Target, hydroxyisourate hydrolase from Botryosphaeriales: MPKPKPDAVNRAVALAEQLANRSAAAKPQQSSSTAMAQKRPPITCHVLDTTAGRPAASIPVSLTLLSPYGPSTPLSATTNGDGRVTAWAAPAGDPTTLEEIFHNIKAHEESGEHAEMVWALRFETKAYWEQRGVQAFFPEVEIKFVVRGRDEHYHVPLLLGPFNYTTYRGS

Starting binder, a nanobody of 117 residues: EVQLVESGGGLVQPGGSLTLSCAASGFTFSAFLMAWYRQAPGKKRELVAYITIDLSTIYMKSVKGRFTISRDNAKNSVYLQMNSLRAEDTAVYYCAALSLKDFEFYWGQGTLVTVSS

Co-folded model of the target and the binder:
Amino acid sequence: MPKPKPDAVNRAVALAEQLANRSAAAKPQQSSSTAMAQKRPPITCHVLDTTAGRPAASIPVSLTLLSPYGPSTPLSATTNGDGRVTAWAAPAGDPTTLEEIFHNIKAHEESGEHAEMVWALRFETKAYWEQRGVQAFFPEVEIKFVVRGRDEHYHVPLLLGPFNYTTYRGS
Amino acid sequence: EVQLVESGGGLVQPGGSLTLSCAASGFTFSAFLMAWYRQAPGKKRELVAYITIDLSTIYMKSVKGRFTISRDNAKNSVYLQMNSLRAEDTAVYYCAALSLKDFEFYWGQGTLVTVSS
Repeated sequence: MPKPKPDAVNRAVALAEQLANRSAAAKPQQSSSTAMAQKRPPITCHVLDTTAGRPAASIPVSLTLLSPYGPSTPLSATTNGDGRVTAWAAPAGDPTTLEEIFHNIKAHEESGEHAEMVWALRFETKAYWEQRGVQAFFPEVEIKFVVRGRDEHYHVPLLLGPFNYTTYRGS
Repeated sequence: EVQLVESGGGLVQPGGSLTLSCAASGFTFSAFLMAWYRQAPGKKRELVAYITIDLSTIYMKSVKGRFTISRDNAKNSVYLQMNSLRAEDTAVYYCAALSLKDFEFYWGQGTLVTVSS
């Protein structure tokens, strides 16, 4: 029963804490105090099935840098039991992490300007609906968004139905 | 402590009308997507309608044109006007709130609507 605090939520829309908390009314967040830095990727996403009113698990997701430097080879993930992607796998044979891509672009573009990137998330939603006996209108959902160098974290939620979806910039 | 308290359920004849209300507290109401779900006996909970913070609405196909969701941010309340009720609308109706920041659902305890002669 995770619990936004009303005053905190209201002002925190502006406060923009790092990223949304863990604890869902059904658990856990990885808060081991072992020093395994819980480095959160600079891009995360979350899928909720609005028809069922619950997280949408086991949806494959790919993340592609579109600009600068043209389309990258996608990073990949699958939504977990809470419907979240909290870590990205690099392509085979390329160990470059999302964090390294961000660092390299910001460092390379530091000559007096703000780094601007365009990314796309592609959610492979067709199989999710087919397993539930639903023929959805969308063959997948792809969301393109802008990342600027002064922000540290970008969260992209997807409210998913078979005939509609909504996305917005999360906190 | 997010709290959602539904009211307005009851027994009604086919073709009749009811208005459900949901009073919310413990969160910044205007920052949440609000929804009504229902669960008939032996069936899974299903979305009836939702209303976004910018007042866009979505309805399940079987209730569109008969049900209207609305919200009053000054009163921290969401409503479901149900018209032309049918026996298949019999269910426990749940108010739900979705935190757009934390991306989590919060649920009320439900109010029973029975449509029967």

The site spans the target's strands and neighbouring loops. The strands present nonpolar L48, P157 and L159 alongside H46, G53, R54, R84, H155 and T166, while the loops contribute T50, T51, N164, Y168 and S171. The nanobody meets this surface with its CDR2 and CDR3 loops and part of its framework, where Y37 and L47 hydrogen-bond to the backbones of target T50 and T51, respectively.

Residues are numbered sequentially along each chain, not by an antibody scheme. All structures and shifts in binding here come from computation, and none has been measured.

## Candidate 1: I58S

Binder I58, in CDR2, rests against target N164. Is the I58S variant predicted to bind better than the starting design?

Prediction: No, it is worse. The variant cannot be placed reliably on the target, so its contacts are unknown. Serine is smaller and more polar than isoleucine and probably covers less of N164. The starting design remains the running best.

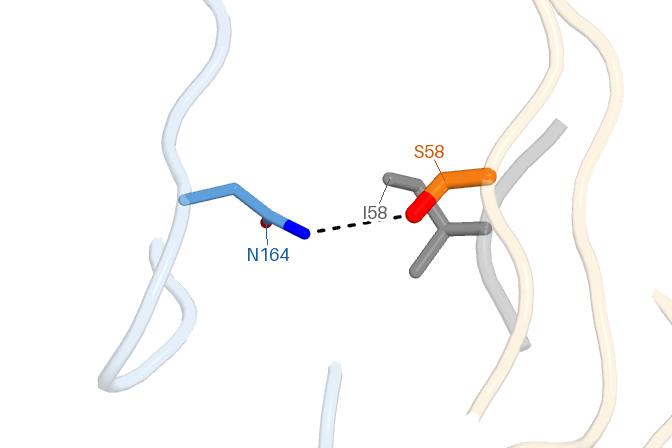
I58S beside target N164, with the old side chain in gray, the new one in orange and the target in blue. The close-ups each come from a single predicted structure, whose polar contacts are dashed; the discussion ignores those that don't recur across predictions.

## Candidate 2: D102Y

Binder D102, in CDR3, only grazes target R84. Would D102Y be expected to make binding worse or better?

Prediction: Neither, as it fares about the same. The binder shifts, and Y102 lies against target A20 and forms a backbone hydrogen bond with R84. These contacts bring no clear benefit, perhaps because the shift costs as much as they add. The change is not kept.

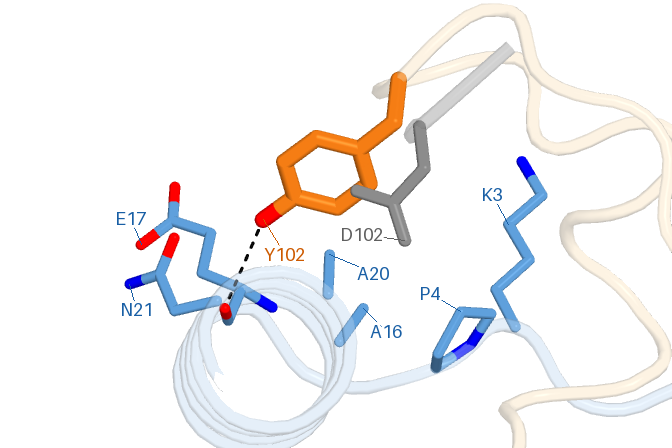
D102Y with target K3, P4, A16, E17, A20 and N21.

## Candidate 3: F105N

The ring of binder F105, in CDR3, lies across target L48, G53 and R54. What does F105N do to the modelled strength of the complex?

Prediction: It weakens it greatly. No dependable binding arrangement emerges. Glycine leaves its backbone open to a flat ring, and a small, polar asparagine probably cannot cover both G53 and the nearby leucine. F105 stays.

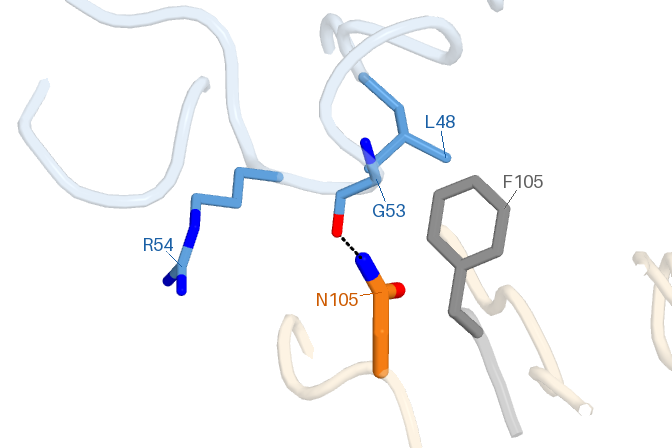
F105N with target L48, G53 and R54.

## Candidate 4: L100K

Binder L100, in CDR3, leans on target Y168 and also makes a backbone hydrogen bond to it. Should L100K be considered a predicted gain-of-binding variant?

Prediction: No, it loses binding. Its position on the target is uncertain. Lysine could in principle keep the backbone bond, so the likelier problem is a flexible, charged side chain where a compact nonpolar one meets the tyrosine. The change is dropped.

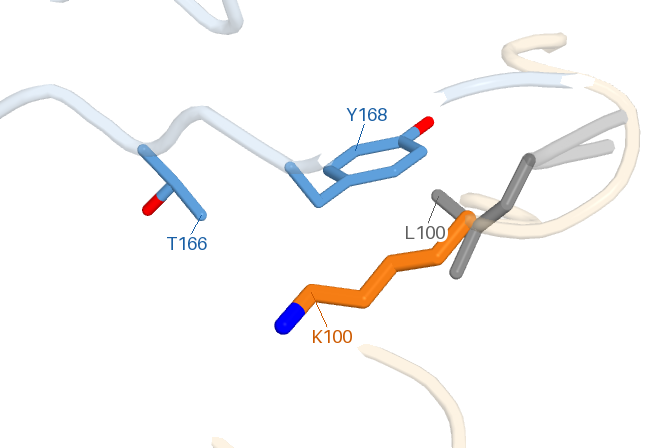
L100K with target T166 and Y168.

## Candidate 5: L100N

L100N replaces the same binder leucine, which touches target Y168, with an uncharged residue of similar size. How does this affect computed binding?

Prediction: It impairs binding. Again there is no trustworthy structure from which to read contacts. Since a neutral amide also falls short, charge alone is unlikely to be the issue, and leucine's nonpolar surface seems to matter. L100 is retained.

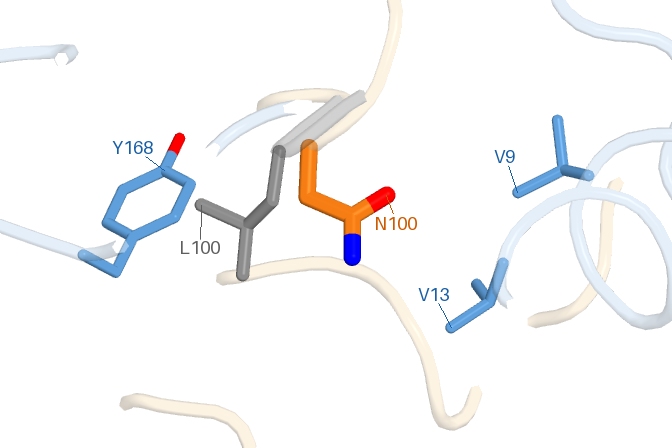
L100N laid onto the earlier design's pose, with target V9, V13 and Y168.

## Candidate 6: L98T

Binder L98, in CDR3, nestles against target L48 and L159. Is the L98T variant predicted to be the better binder?

Prediction: No, it is far worse. The model does not settle on a convincing complex. The three leucines form a small hydrophobic cluster, and threonine probably leaves a gap in it while bringing a hydroxyl into oily surroundings. The starting design is still the running best.

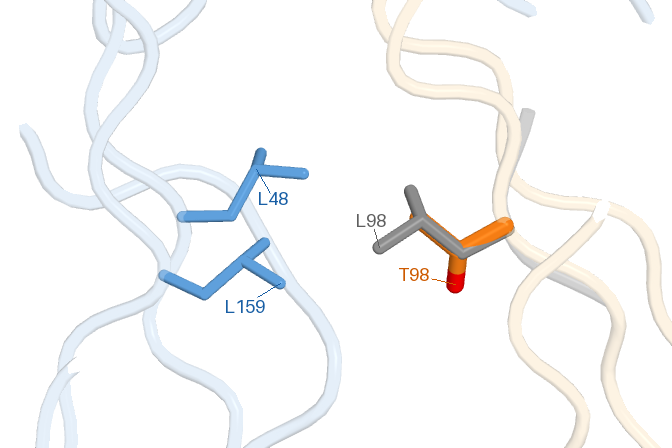
L98T superimposed on the earlier design's pose, with target L48 and L159.

## Candidate 7: F103M

Binder F103, in CDR3, contacts target H46, V47, L48, P157, L159 and Y168. Hypothetically, would F103M make binding worse or better?

Prediction: Better. M103 keeps H46, L48, P157 and L159 but gives up V47 and Y168, so the contacts alone do not explain the gain. Flexible methionine may fit this patch with less strain than phenylalanine does. The F103M variant becomes the running best.

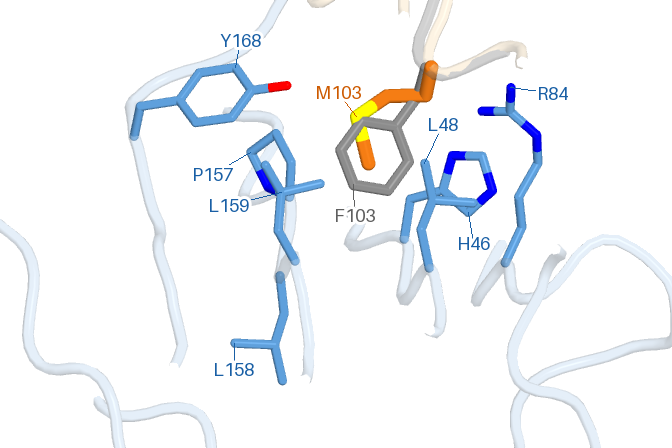
F103M with target H46, L48, R84, P157, L159 and Y168.

## Candidate 8: F105N alongside M103

With methionine at position 103, binder F105 still covers target L48, G53 and R54. What does F105N do to the predicted strength of this complex?

Prediction: It weakens it severely. The variant has no reliable placement. A large loss with either neighbour at 103 suggests that the ring at 105 makes a contribution of its own. The running best keeps F105.

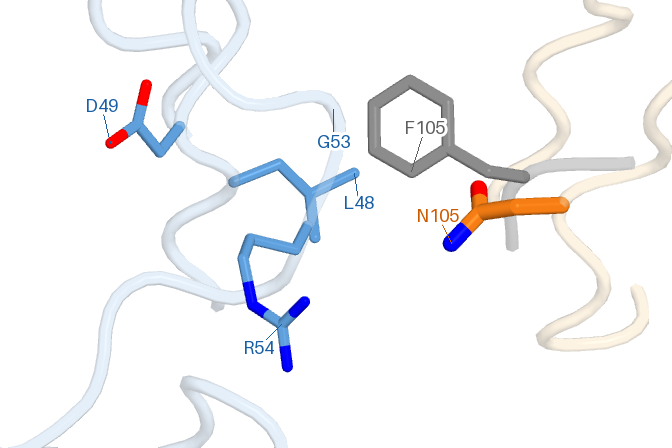
F105N laid onto the earlier design's pose, with target L48, D49, G53 and R54.

## Candidate 9: M103Y

Binder M103 sits against target H46, L48, P157 and L159. Should M103Y be expected to gain binding?

Prediction: Yes, it gains binding. Y103 keeps H46, L48 and P157, trades L159 for H155, and hydrogen-bonds to the backbone of target S171. Elsewhere, binder Y50 gains a hydrogen bond to target N164, while binder L47 loses contact with target T50 and binder D102 loses a backbone hydrogen bond to target R84.

Tyrosine plausibly suits this partly polar patch because it offers both a ring for packing and a hydroxyl for bonding, though the adjustments elsewhere may contribute. Y103 is carried forward.

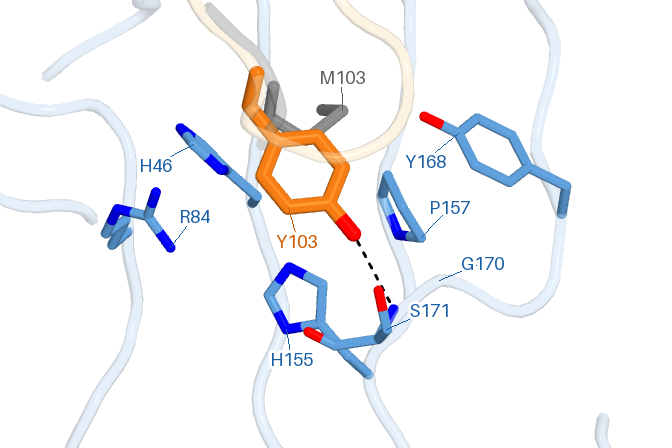
M103Y with target H46, H155, P157, Y168, G170 and S171.

## Candidate 10: Y103L

Binder Y103 touches target H46, L48, H155 and P157 and bonds to the S171 backbone. What effect does Y103L have on modelled binding?

Prediction: It impairs binding. L103 still meets H46, L48 and P157, but H155 and the hydrogen bond are lost. Leucine appears to serve the nonpolar part of the patch without reaching its polar edge. Tyrosine stays.

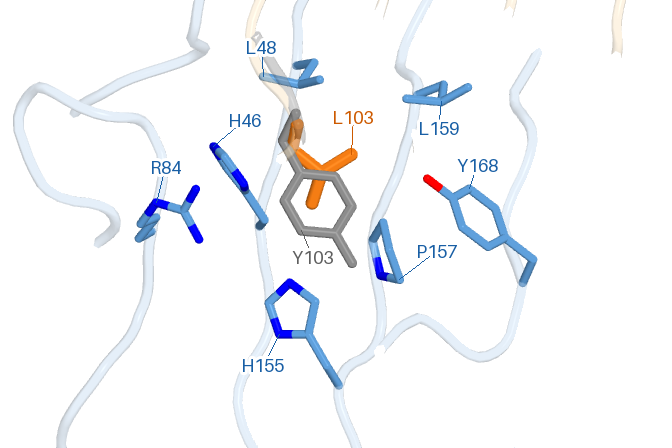
Y103L with target H46, L48, H155, P157, L159 and Y168.

## Candidate 11: T52N

Binder T52, in CDR2, has no consistent contact with the target. Is the T52N variant predicted to improve on the running best?

Prediction: Yes, it is better. N52 just brushes target T166, too faint a contact to explain the result. The amide reaches farther than threonine's hydroxyl and might also influence the shape of CDR2. The running best now carries both N52 and Y103.

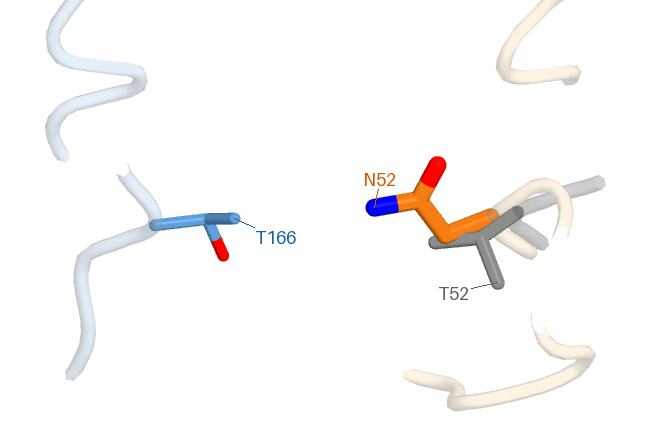
T52N with target T166.

## Candidate 12: L100W

Binder L100 holds target Y168 through packing and a backbone hydrogen bond. Would L100W make computed binding worse or better?

Prediction: Much worse. W100 still lies against Y168, but the backbone bond disappears and the binder moves on the target. The bulky indole probably cannot fit without displacing the loop. The change is set aside.

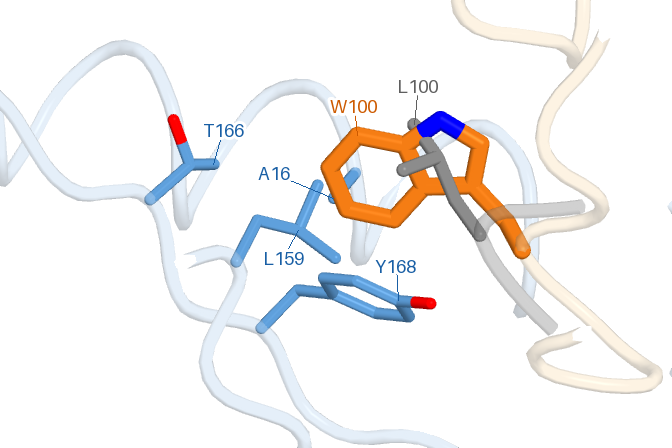
L100W with target A16, L159, T166 and Y168, the old binder laid onto the new pose.

## Candidate 13: Y103W

In the running best, binder Y103 contacts target H46, L48, H155, P157 and Y168 and bonds to the S171 backbone. What does Y103W do to the expected strength of the complex?

Prediction: It weakens it greatly. W103 keeps those packing partners, adds target G170 and hydrogen-bonds to Y168 in place of S171. The binder shifts, its Y50 gaining a hydrogen bond to target T166 and its D102 a backbone bond to target R84, while its L100 loses the backbone bond to Y168.

Added contacts need not mean a better fit: the larger ring seems to push CDR3 out of a more favorable arrangement. Y103 is retained.

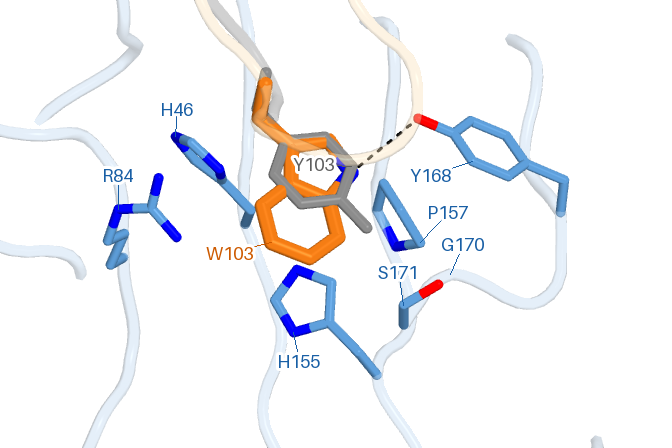
Y103W with target H46, R84, H155, P157, Y168, G170 and S171.

## Candidate 14: Y103R

Y103R puts a long, positively charged side chain where the binder's tyrosine spans target H46, L48, H155, P157 and Y168 and reaches S171. Should it count as a predicted gain-of-binding variant?

Prediction: No, it loses a great deal of binding. Its contacts cannot be assigned with confidence. Burying a charge against L48 and P157 is probably costly, and nearby target R84 may repel it. The running best is unchanged.

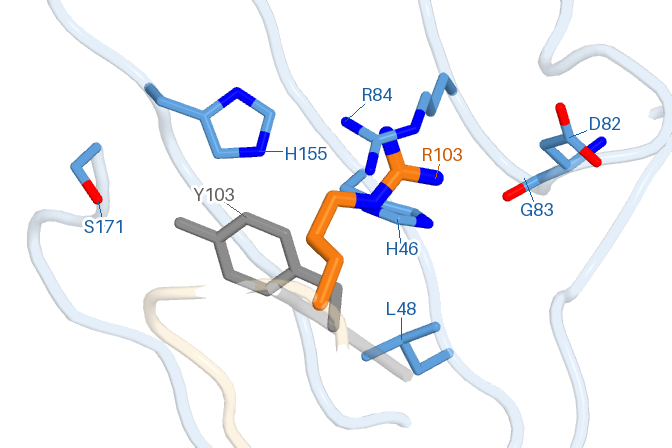
Y103R laid onto the earlier design's pose, with target H46, L48, D82, R84, H155 and S171.

## Candidate 15: L100F

Binder L100 packs against and bonds to target Y168. How does L100F, which offers a smaller ring than tryptophan's, affect predicted binding?

Prediction: It impairs binding severely. F100 preserves both the packing and the backbone bond, yet the binder shifts and its Y50 loses contact with target T50. The local contacts do not explain the loss, but both aromatic replacements move the binder, suggesting that extra bulk here disturbs the wider interface. L100 stays.

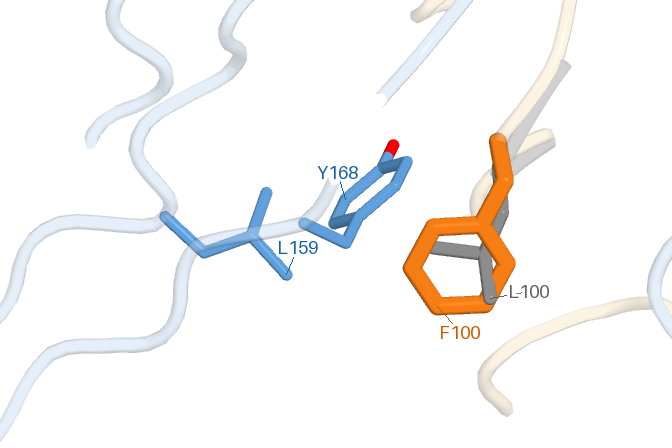
L100F with target L159 and Y168, the old binder laid onto the new pose.

## Candidate 16: F105R

Binder F105 rests on target L48, G53 and R54. Is the F105R variant predicted to be the stronger binder?

Prediction: No, it is far weaker. No well-defined complex results. Like asparagine, arginine removes the nonpolar ring, which is probably the shared cause, and it would also bring a positive charge close to R54. The change is not kept.

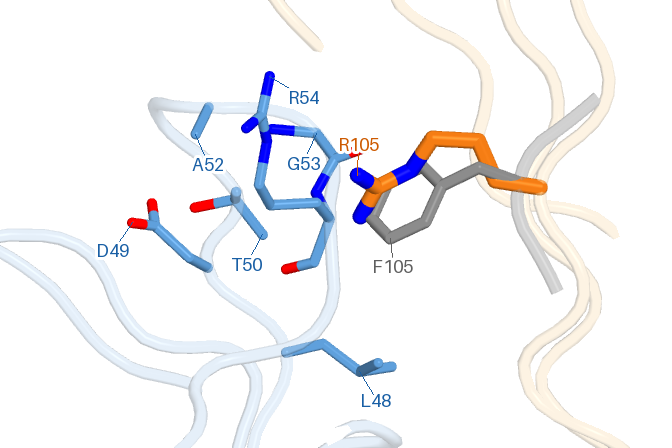
F105R laid onto the earlier design's pose, with target L48, D49, T50, A52, G53 and R54.

## Candidate 17: N52S

Binder N52 makes only glancing contact with target T166. Hypothetically, would N52S make binding worse or better?

Prediction: Worse. S52 has no lasting contact with the target, and the binder's placement changes. Both serine and threonine trail asparagine, which hints that the longer amide helps, although the contacts leave the mechanism unclear. N52 stays.

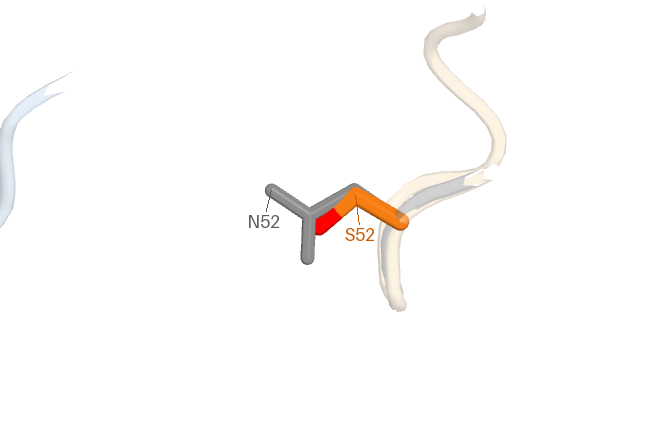
N52S with the old binder laid onto the new pose and no target residue near enough to draw.

## What does this target want from a binder?

The best design overall is candidate 11, which differs from the start by T52N/F103Y: EVQLVESGGGLVQPGGSLTLSCAASGFTFSAFLMAWYRQAPGKKRELVAYINIDLSTIYMKSVKGRFTISRDNAKNSVYLQMNSLRAEDTAVYYCAALSLKDYEFYWGQGTLVTVSS

It is predicted to bind far better than the starting design, with moderate confidence in the modelled interface.

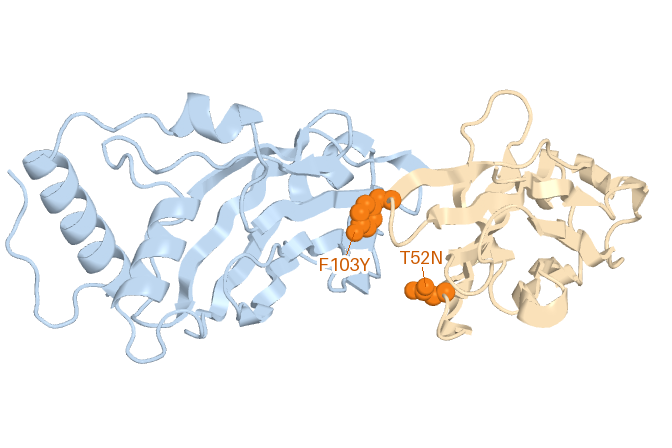
The whole final complex, with the target in pale blue, the binder in pale orange and the T52N/F103Y side chains as orange spheres.

The predictions favor a closely fitted, largely nonpolar CDR3. That means leucine at binder position 98 against target L48 and L159, leucine at 100 against target Y168, and phenylalanine at 105 over target L48, G53 and R54. At binder position 103, tyrosine does best of the residues tried, packing around target H46, H155 and P157 while reaching the S171 backbone.

In CDR2, they favor isoleucine over serine at 58, beside target N164, and asparagine at 52, for less certain reasons. Binder Y37, L47, Y50 and W107 add contacts with target T50, T51, G53 and N164, and binder R45 sits near the like charge of target R54, but no candidate tests these positions.

The changes to avoid, by these predictions, are small polar residues at binder positions 58, 98, 100 and 105, positive charges at 100, 103 and 105, and oversized rings, namely phenylalanine or tryptophan at 100 and tryptophan at 103.